Scientist: The target is a thioredoxin family protein from Bacillaceae: MMEWKLEQWREEVEKAESVFLYLYTPLCGTCMVASKMLTIITAMKPELKFGKMDMNYAKDLARQYQIESVPCLLVINNKEVKEKVYRFESVPHLLTICQSHTSL

The starting nanobody is: QVQLQESGGGLVQPGGSLRLSCAASGFTVDDYGMSWVRQAPGEGREWVSSILPGSDITFYAKSVKGRFTIARDNVKNTLYLLMDSLKSDDTAVYYCAKADETGGDPRFSWGQGTQVTVSS

A model of the two together, with the target as the first chain:
């Protein structure tokens, strides 16, 4: 997953029908586990538009989308938030969520 | 020069409360992401809480959510960790950390730590 800054995030939301943003803080142990699961998904489904962002530099995004906890997977479809995922149970579970928000 | 000095640790009984302080110099605490991290004897560092720059947006590890509160005092340029309902598992050295850079290569400035001991 590529680290996105706010400018890149805005561009990707404008370009893509479905965008997935992984939100984390450094040194967060559960964030490291979540990151590994999402890395597997990005390898399995390279067509999905994924990025990650360190919340220490994303207060405006945290306020805009009312992010309550990390790790968080933010699911955007057609420029709108469809889901905020806070529970990273398994790769199959996360894959199902990601596929349910794509038109393909 | 960036400096962080933790204080307020000590010995406390289970169920007790403490307030940790992190006095900052060389930077404004409100301008940076600030965190508390702890290390128990023989263990690695465990992230506890973070507060985002210029905001009251806070995040907590599951093990401390509802019991601990991170806060800033911009007048004193000081970060706090208010700890309630302390348990023996909370025994650790507590460190204050400042996020130095953005992106995929994050760096931190660290304090010296303050010892918290929760013992019956």
């Amino acid at each position: 997953m590529m680290e996105w800054k706010l400018e890149q995030w805005r561009e990707e939301v404008e370009k893509a029908e479905s965008v997935f943003l992984y939100l984390y803080t450094p040194l967060c142990g559960t964030c490291m586990v979540a990151s590994k699961m999402l890395t597997i998904i990005t390898a399995m489904k390279p067509e999905l538009k994924f990025g990650k962002m360190d919340m220490n530099y994303a207060k405006d995004l945290a306020r805009q989308y009312q992010i309550e906890s990390v790790p968080c997977l933010l699911v955007i479809n057609n420029k709108e938030v469809k889901e905020k995922v806070y529970r990273f149970e398994s790769v199959p579970h996360l894959l199902t969520i990601c596929q349910s928000h794509t038109s393909l | 020069q960036v400096q962080l000095q933790e204080s307020g640790g000590g010995l406390v009984q289970p169920g007790g409360s403490l307030r940790l302080s992190c006095a900052a110099s060389g930077f404004t605490v409100d301008d940076y992401g600030m965190s508390w991290v702890r290390q128990a004897p023989g263990e690695g560092r465990e992230w506890v809480s973070s507060i985002l720059p210029g905001s009251d947006i806070t995040f907590y590890a599951k093990s401390v959510k509802g019991r601990f509160t991170i806060a800033r005092d911009n007048v004193k340029n000081t970060l706090y960790l208010l700890m309630d309902s302390l348990k023996s598992d909370d025994t650790a050295v507590y460190y204050c950390a400042k996020a130095d850079e953005t992106g995929g290569d994050p760096r931190f400035s660290w304090g010296q730590g303050t010892q918290v001991t929760v013992s019956s």

Where do they meet?

Colleague: All structures and outcomes here are computed predictions, not assay results. Numbering is sequential along each chain, with no antibody scheme. The binder's framework W47 and W110 and CDR3 F108 surround target L27. CDR2 lies against target M55, N56, the K59–R63 helical stretch and the I67–V70 loop, while CDR3 reaches target Y57. Each variant is built on the best design so far, the template.

Scientist: What does G33N+L52V+F59N+G103R do?

Colleague: It underperforms in silico, with no reliable pose. Binder L52 and F59 both pack against target M55 in the template, so shrinking them may cost hydrophobic contact, though no mutation is isolated.

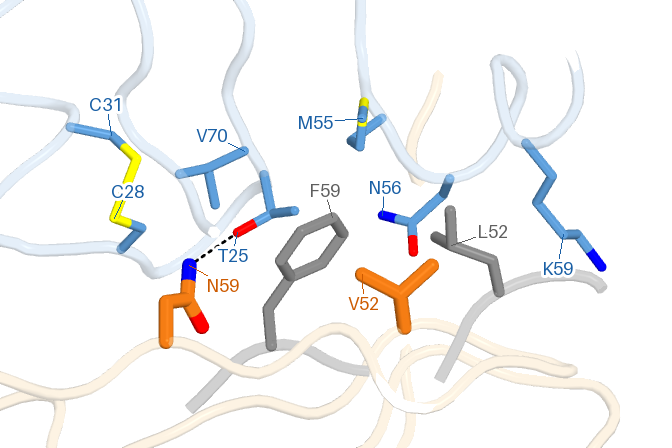
F59N and L52V near target M55, N56 and V70, with old side chains gray, new ones orange and target residues blue. Here and below, any dashes link polar atoms that lie close in one sampled model; the text goes by what most predictions agree on, which may be fewer bonds.

Scientist: And G33S+I57Y+E101R+T102I?

Colleague: The calculation strongly favors it, and it becomes the template. In CDR1, S33 hydrogen-bonds to target N56, which glycine only grazes. The CDR2 tyrosine hydrogen-bonds to the backbone of target A62 and I67, and framework K65 gains a salt bridge to target E68. These gains may outweigh the contacts that positions 101 and 102 lose with target Y57.

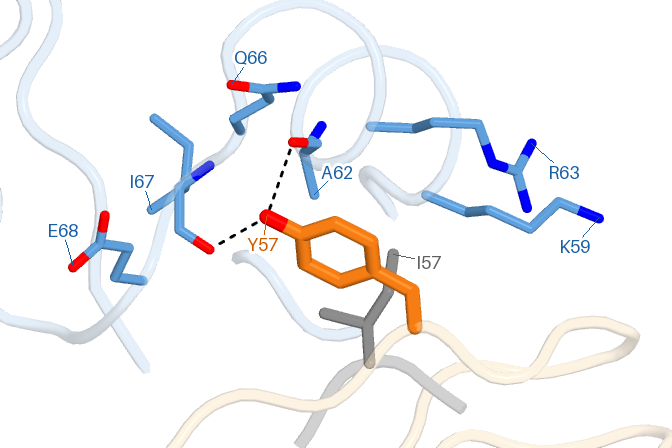
I57Y beside target A62, R63, Q66 and I67.

Scientist: What about Y57I+D105E+R107K+F108Y?

Colleague: It is inferior by the score. Isoleucine has no hydroxyl to reach the target backbone, and a new hydrogen bond from binder Y108 to target N56 apparently doesn't compensate.

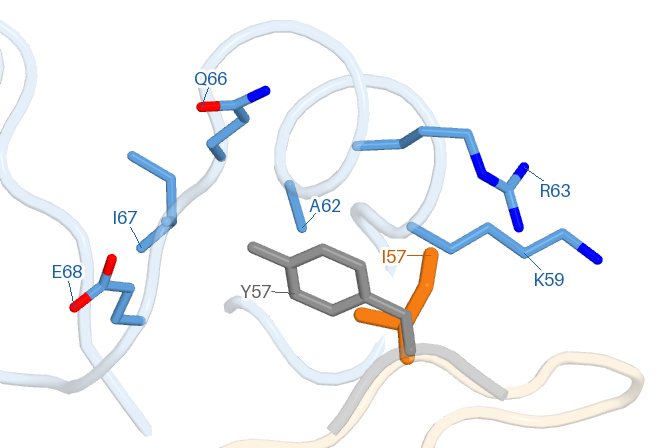
Y57I near target K59, A62, R63 and I67.

Scientist: And D105E alone?

Colleague: The score is essentially unchanged, so the template stays. Neither acidic side chain holds a lasting target contact from this CDR3 position.

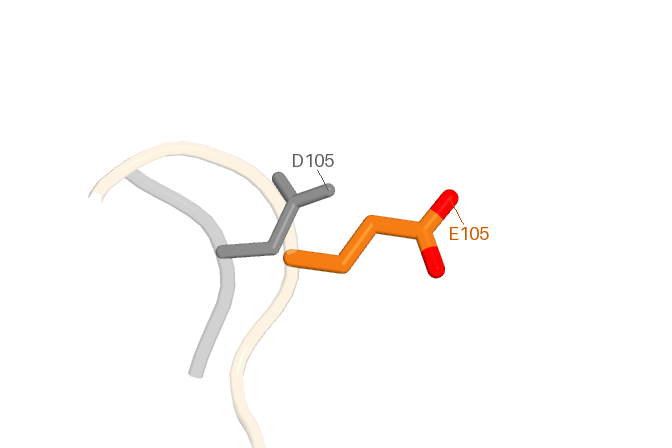
D105E, with no target residue close enough to draw.

Scientist: How does S55T+F59Q+R107S+F108I fare?

Colleague: It is strongly disfavored and cannot be placed reliably. The template's F59 covers target M55 and E68–V70, and its F108 covers target P26, L27 and N56. Removing both rings plausibly undermines two patches at once.

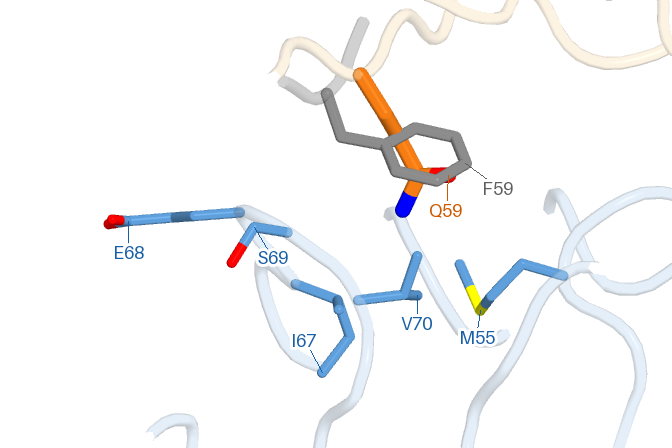
F59Q beside target M55 and I67–V70.

Scientist: What of S33H+S55Q+Y57M+A97V?

Colleague: It is expected to hurt badly, and no dependable pose emerges. Three replaced side chains make hydrogen bonds in the template: binder S33 to target N56, S55 to target R63, and the tyrosine to the target backbone. Their loss may be responsible.

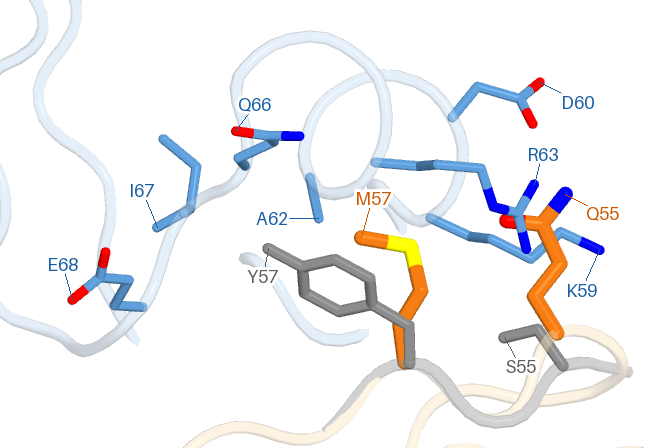
Y57M and S55Q laid onto the template's pose, near target K59, A62 and R63.

Scientist: And P106A by itself?

Colleague: The calculation disfavors it. Alanine packs against target Y57, which proline only brushes, but binder F108 loses contact with target N56. Proline's rigid ring may help shape CDR3.

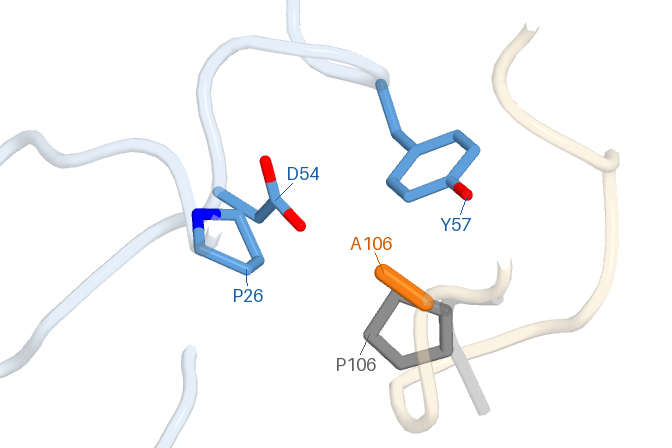
P106A near target P26, D54 and Y57.

Scientist: What happens with S33G+Y57I+A99G+R101E?

Colleague: This variant underperforms in silico. Binder E101 gains a hydrogen bond to target Y57, but the glycines give up hydrogen bonding and packing at target N56, and the tyrosine's bonds to the target backbone also disappear.

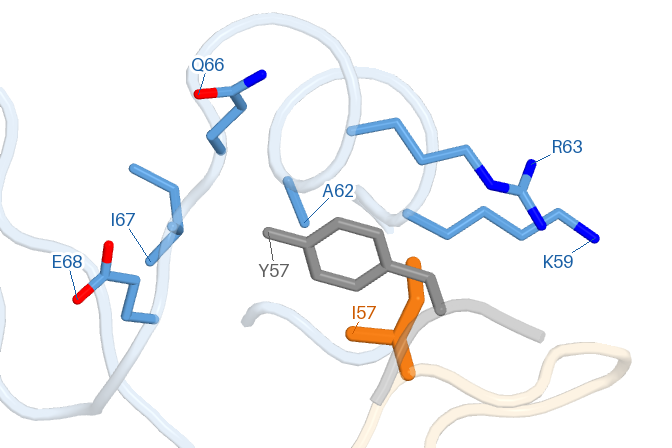
Y57I alongside target K59, A62 and R63.

Scientist: How about L52W+S55E+R101I+P106H?

Colleague: It is far inferior by the score, with an uncertain pose. Tryptophan may be too bulky where binder L52 meets target N56 and K59, and the CDR3 proline goes too.

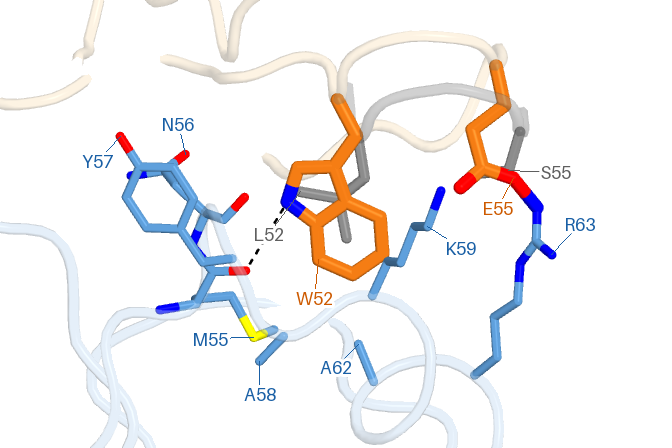
L52W and S55E near target N56, K59 and R63.

Scientist: And S33L+Y57S+R101E+P106S?

Colleague: The calculation strongly disfavors it and finds no convincing placement. Leucine cannot reproduce binder S33's hydrogen bond to target N56, and serine at 57 is probably too short to replace tyrosine against the helix.

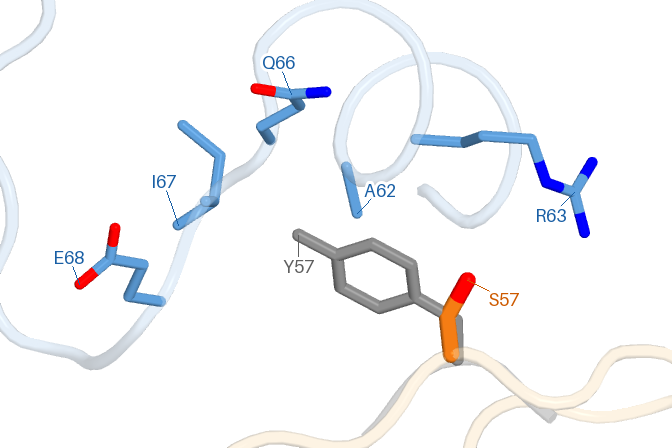
Y57S laid onto the template's pose, near target A62, R63 and I67.

Scientist: What does S33E+Y57I+D100N+R101E give?

Colleague: It underperforms severely in silico, again without a trustworthy pose. Glutamate may crowd target N56 where serine fits, although that is an inference from combined mutations.

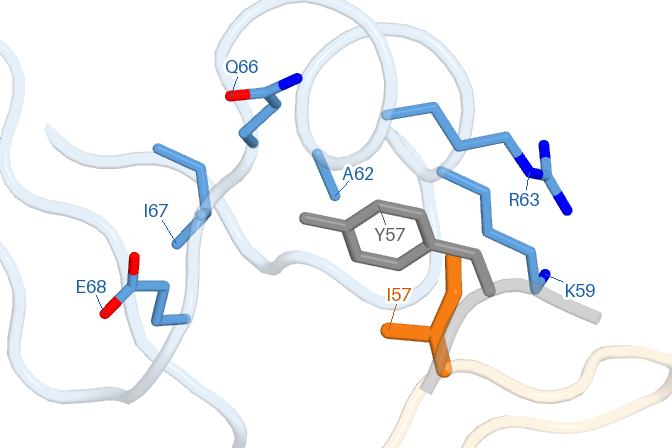
Y57I with target K59, R63 and Q66.

Scientist: And Y57I+D100A+R101E+I102E?

Colleague: This one is superior by the score and becomes the template. Binder E102 packs against target K5 and Y57, where I102 has no lasting contact, bringing a negative charge near the lysine. A100 keeps the backbone hydrogen bond to target Y57. Binder I57 rests on target K59 and R63, so the tyrosine's hydrogen bonds are dispensable in this combination.

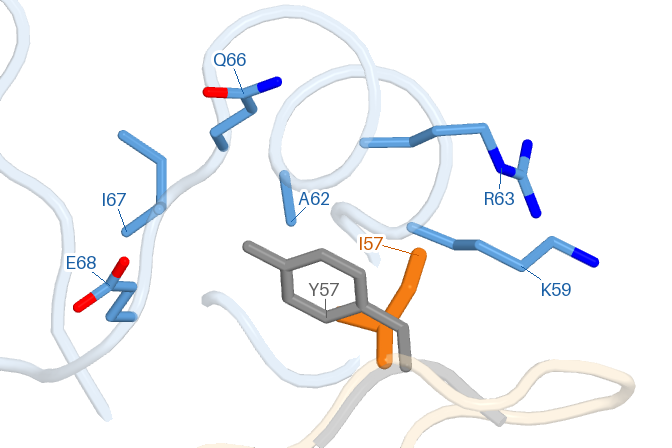
Y57I near target K59, R63 and I67.

Scientist: What about S55E+I57Y+F59V+F108Q?

Colleague: It is expected to hurt greatly, and its pose is unresolved. Valine may be too short for the target's I67–S69 stretch, while polar glutamine seems a poor substitute for phenylalanine against target P26 and L27.

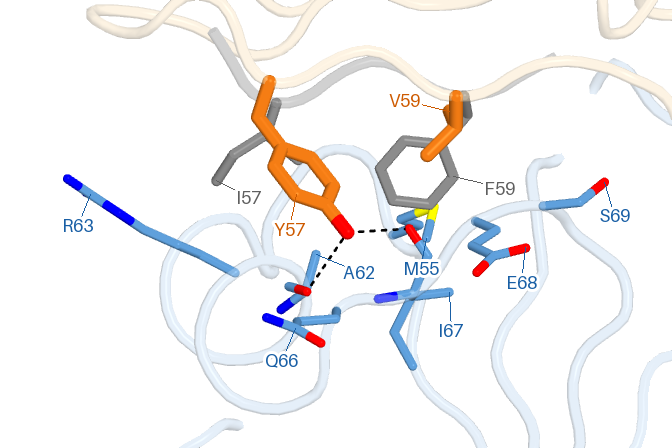
F59V and I57Y near target M55, R63, I67 and E68.

Scientist: And F59L alone?

Colleague: It outperforms the template in silico and is carried forward. Leucine keeps the packing against target I67 and E68 but gives up M55, A62 and S69. Meanwhile binder Y60 gains a backbone-to-backbone hydrogen bond with target E68, suggesting that the smaller hydrophobic side chain lets the chains settle together.

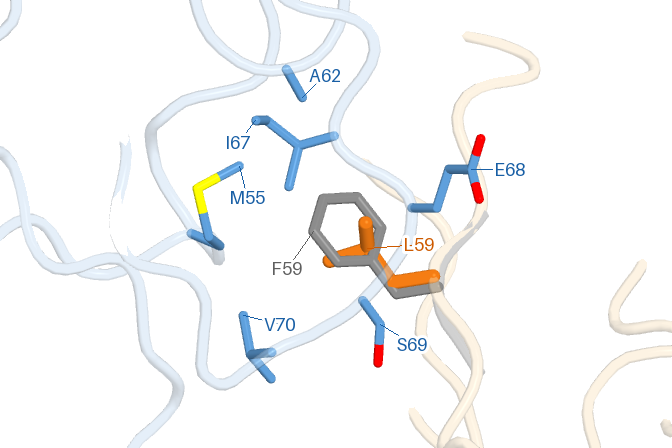
F59L beside target M55, I67, E68 and S69.

Scientist: How does S50Y+S55D+E101V+E102D do?

Colleague: By the score it is far inferior. In CDR2, Y50 adds contacts with target T25, P26 and N56, but binder S33 and A99 lose their packing on N56. The shorter D102 also loses the salt bridge that the template's E102 makes with target K5. The new contacts seem not to repay those losses.

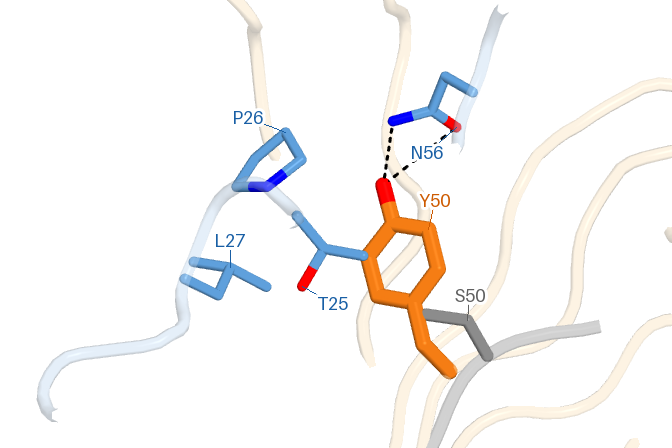
S50Y near target T25, P26, L27 and N56.

Scientist: And S33G+L59F+A99G+A100D?

Colleague: It is heavily disfavored by the calculation. Phenylalanine touches more of the target, but the glycines largely release target N56, and position 100 loses its backbone hydrogen bond to target Y57.

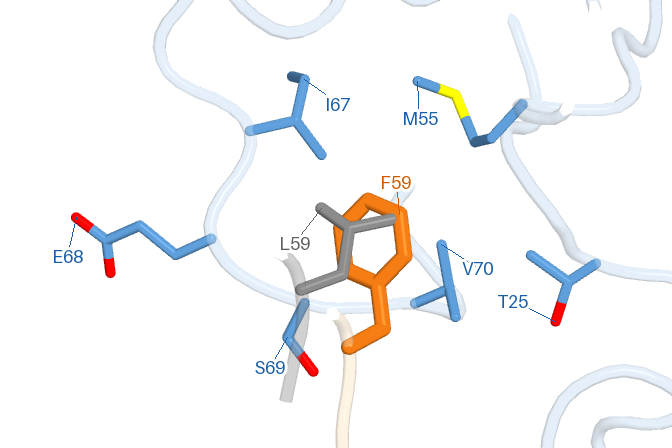
L59F beside target M55 and I67–V70.

Scientist: What about G54Q+S55Q+I57F+T58H?

Colleague: These CDR2 mutations are expected to hurt. Phenylalanine reaches target A62, Q66 and I67 but leaves K59, and binder P53 loses its backbone hydrogen bond to that lysine, which may explain the decline.

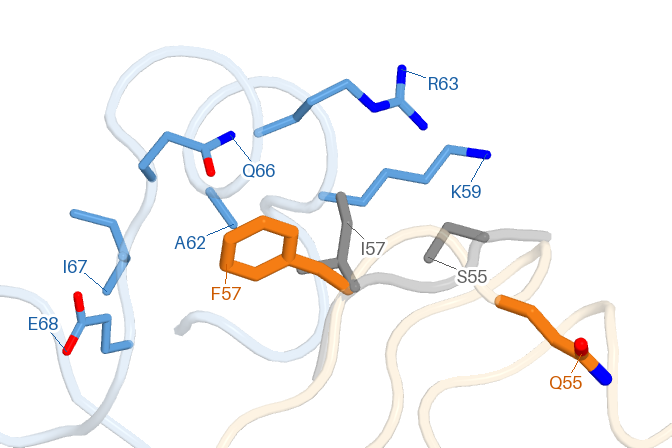
I57F and S55Q near target K59, R63, Q66 and I67.

Scientist: Which design is best overall?

Colleague: The one carrying G33S+F59L+D100A+T102E, far superior to the start by the score, with a confidently predicted interface: QVQLQESGGGLVQPGGSLRLSCAASGFTVDDYSMSWVRQAPGEGREWVSSILPGSDITLYAKSVKGRFTIARDNVKNTLYLLMDSLKSDDTAVYYCAKAAEEGGDPRFSWGQGTQVTVSS

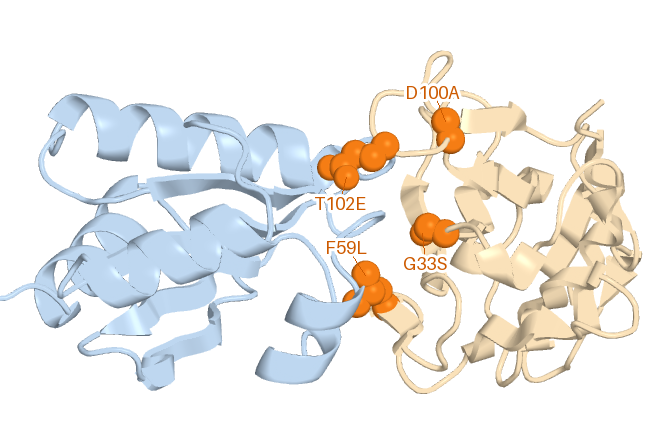
The final complex, with the target pale blue, the binder pale orange and side chains that differ from the start as orange spheres.

Scientist: So what does this target want from a binder?

Colleague: The predictions favor hydrophobic cover for target L27, supplied by binder V37, W47, F108 and W110, and small side chains, S33 and A99, against target N56. In CDR2 they favor leucine at 59 beside the Y60 backbone bond, with L52, P53 and I57 engaging target K59. Complementary charges complete the modelled interface: binder K65 with target E68, E102 with target K5, and R107 with target D54.

They disfavor replacing binder P106 with alanine, and combinations that put glycine or anything larger than serine at 33, a polar residue or valine at 59, or a nonaromatic residue at 108. Only the preferences for L59 over phenylalanine and P106 over alanine rest on single mutations; the others are inferred from grouped changes and modelled contacts.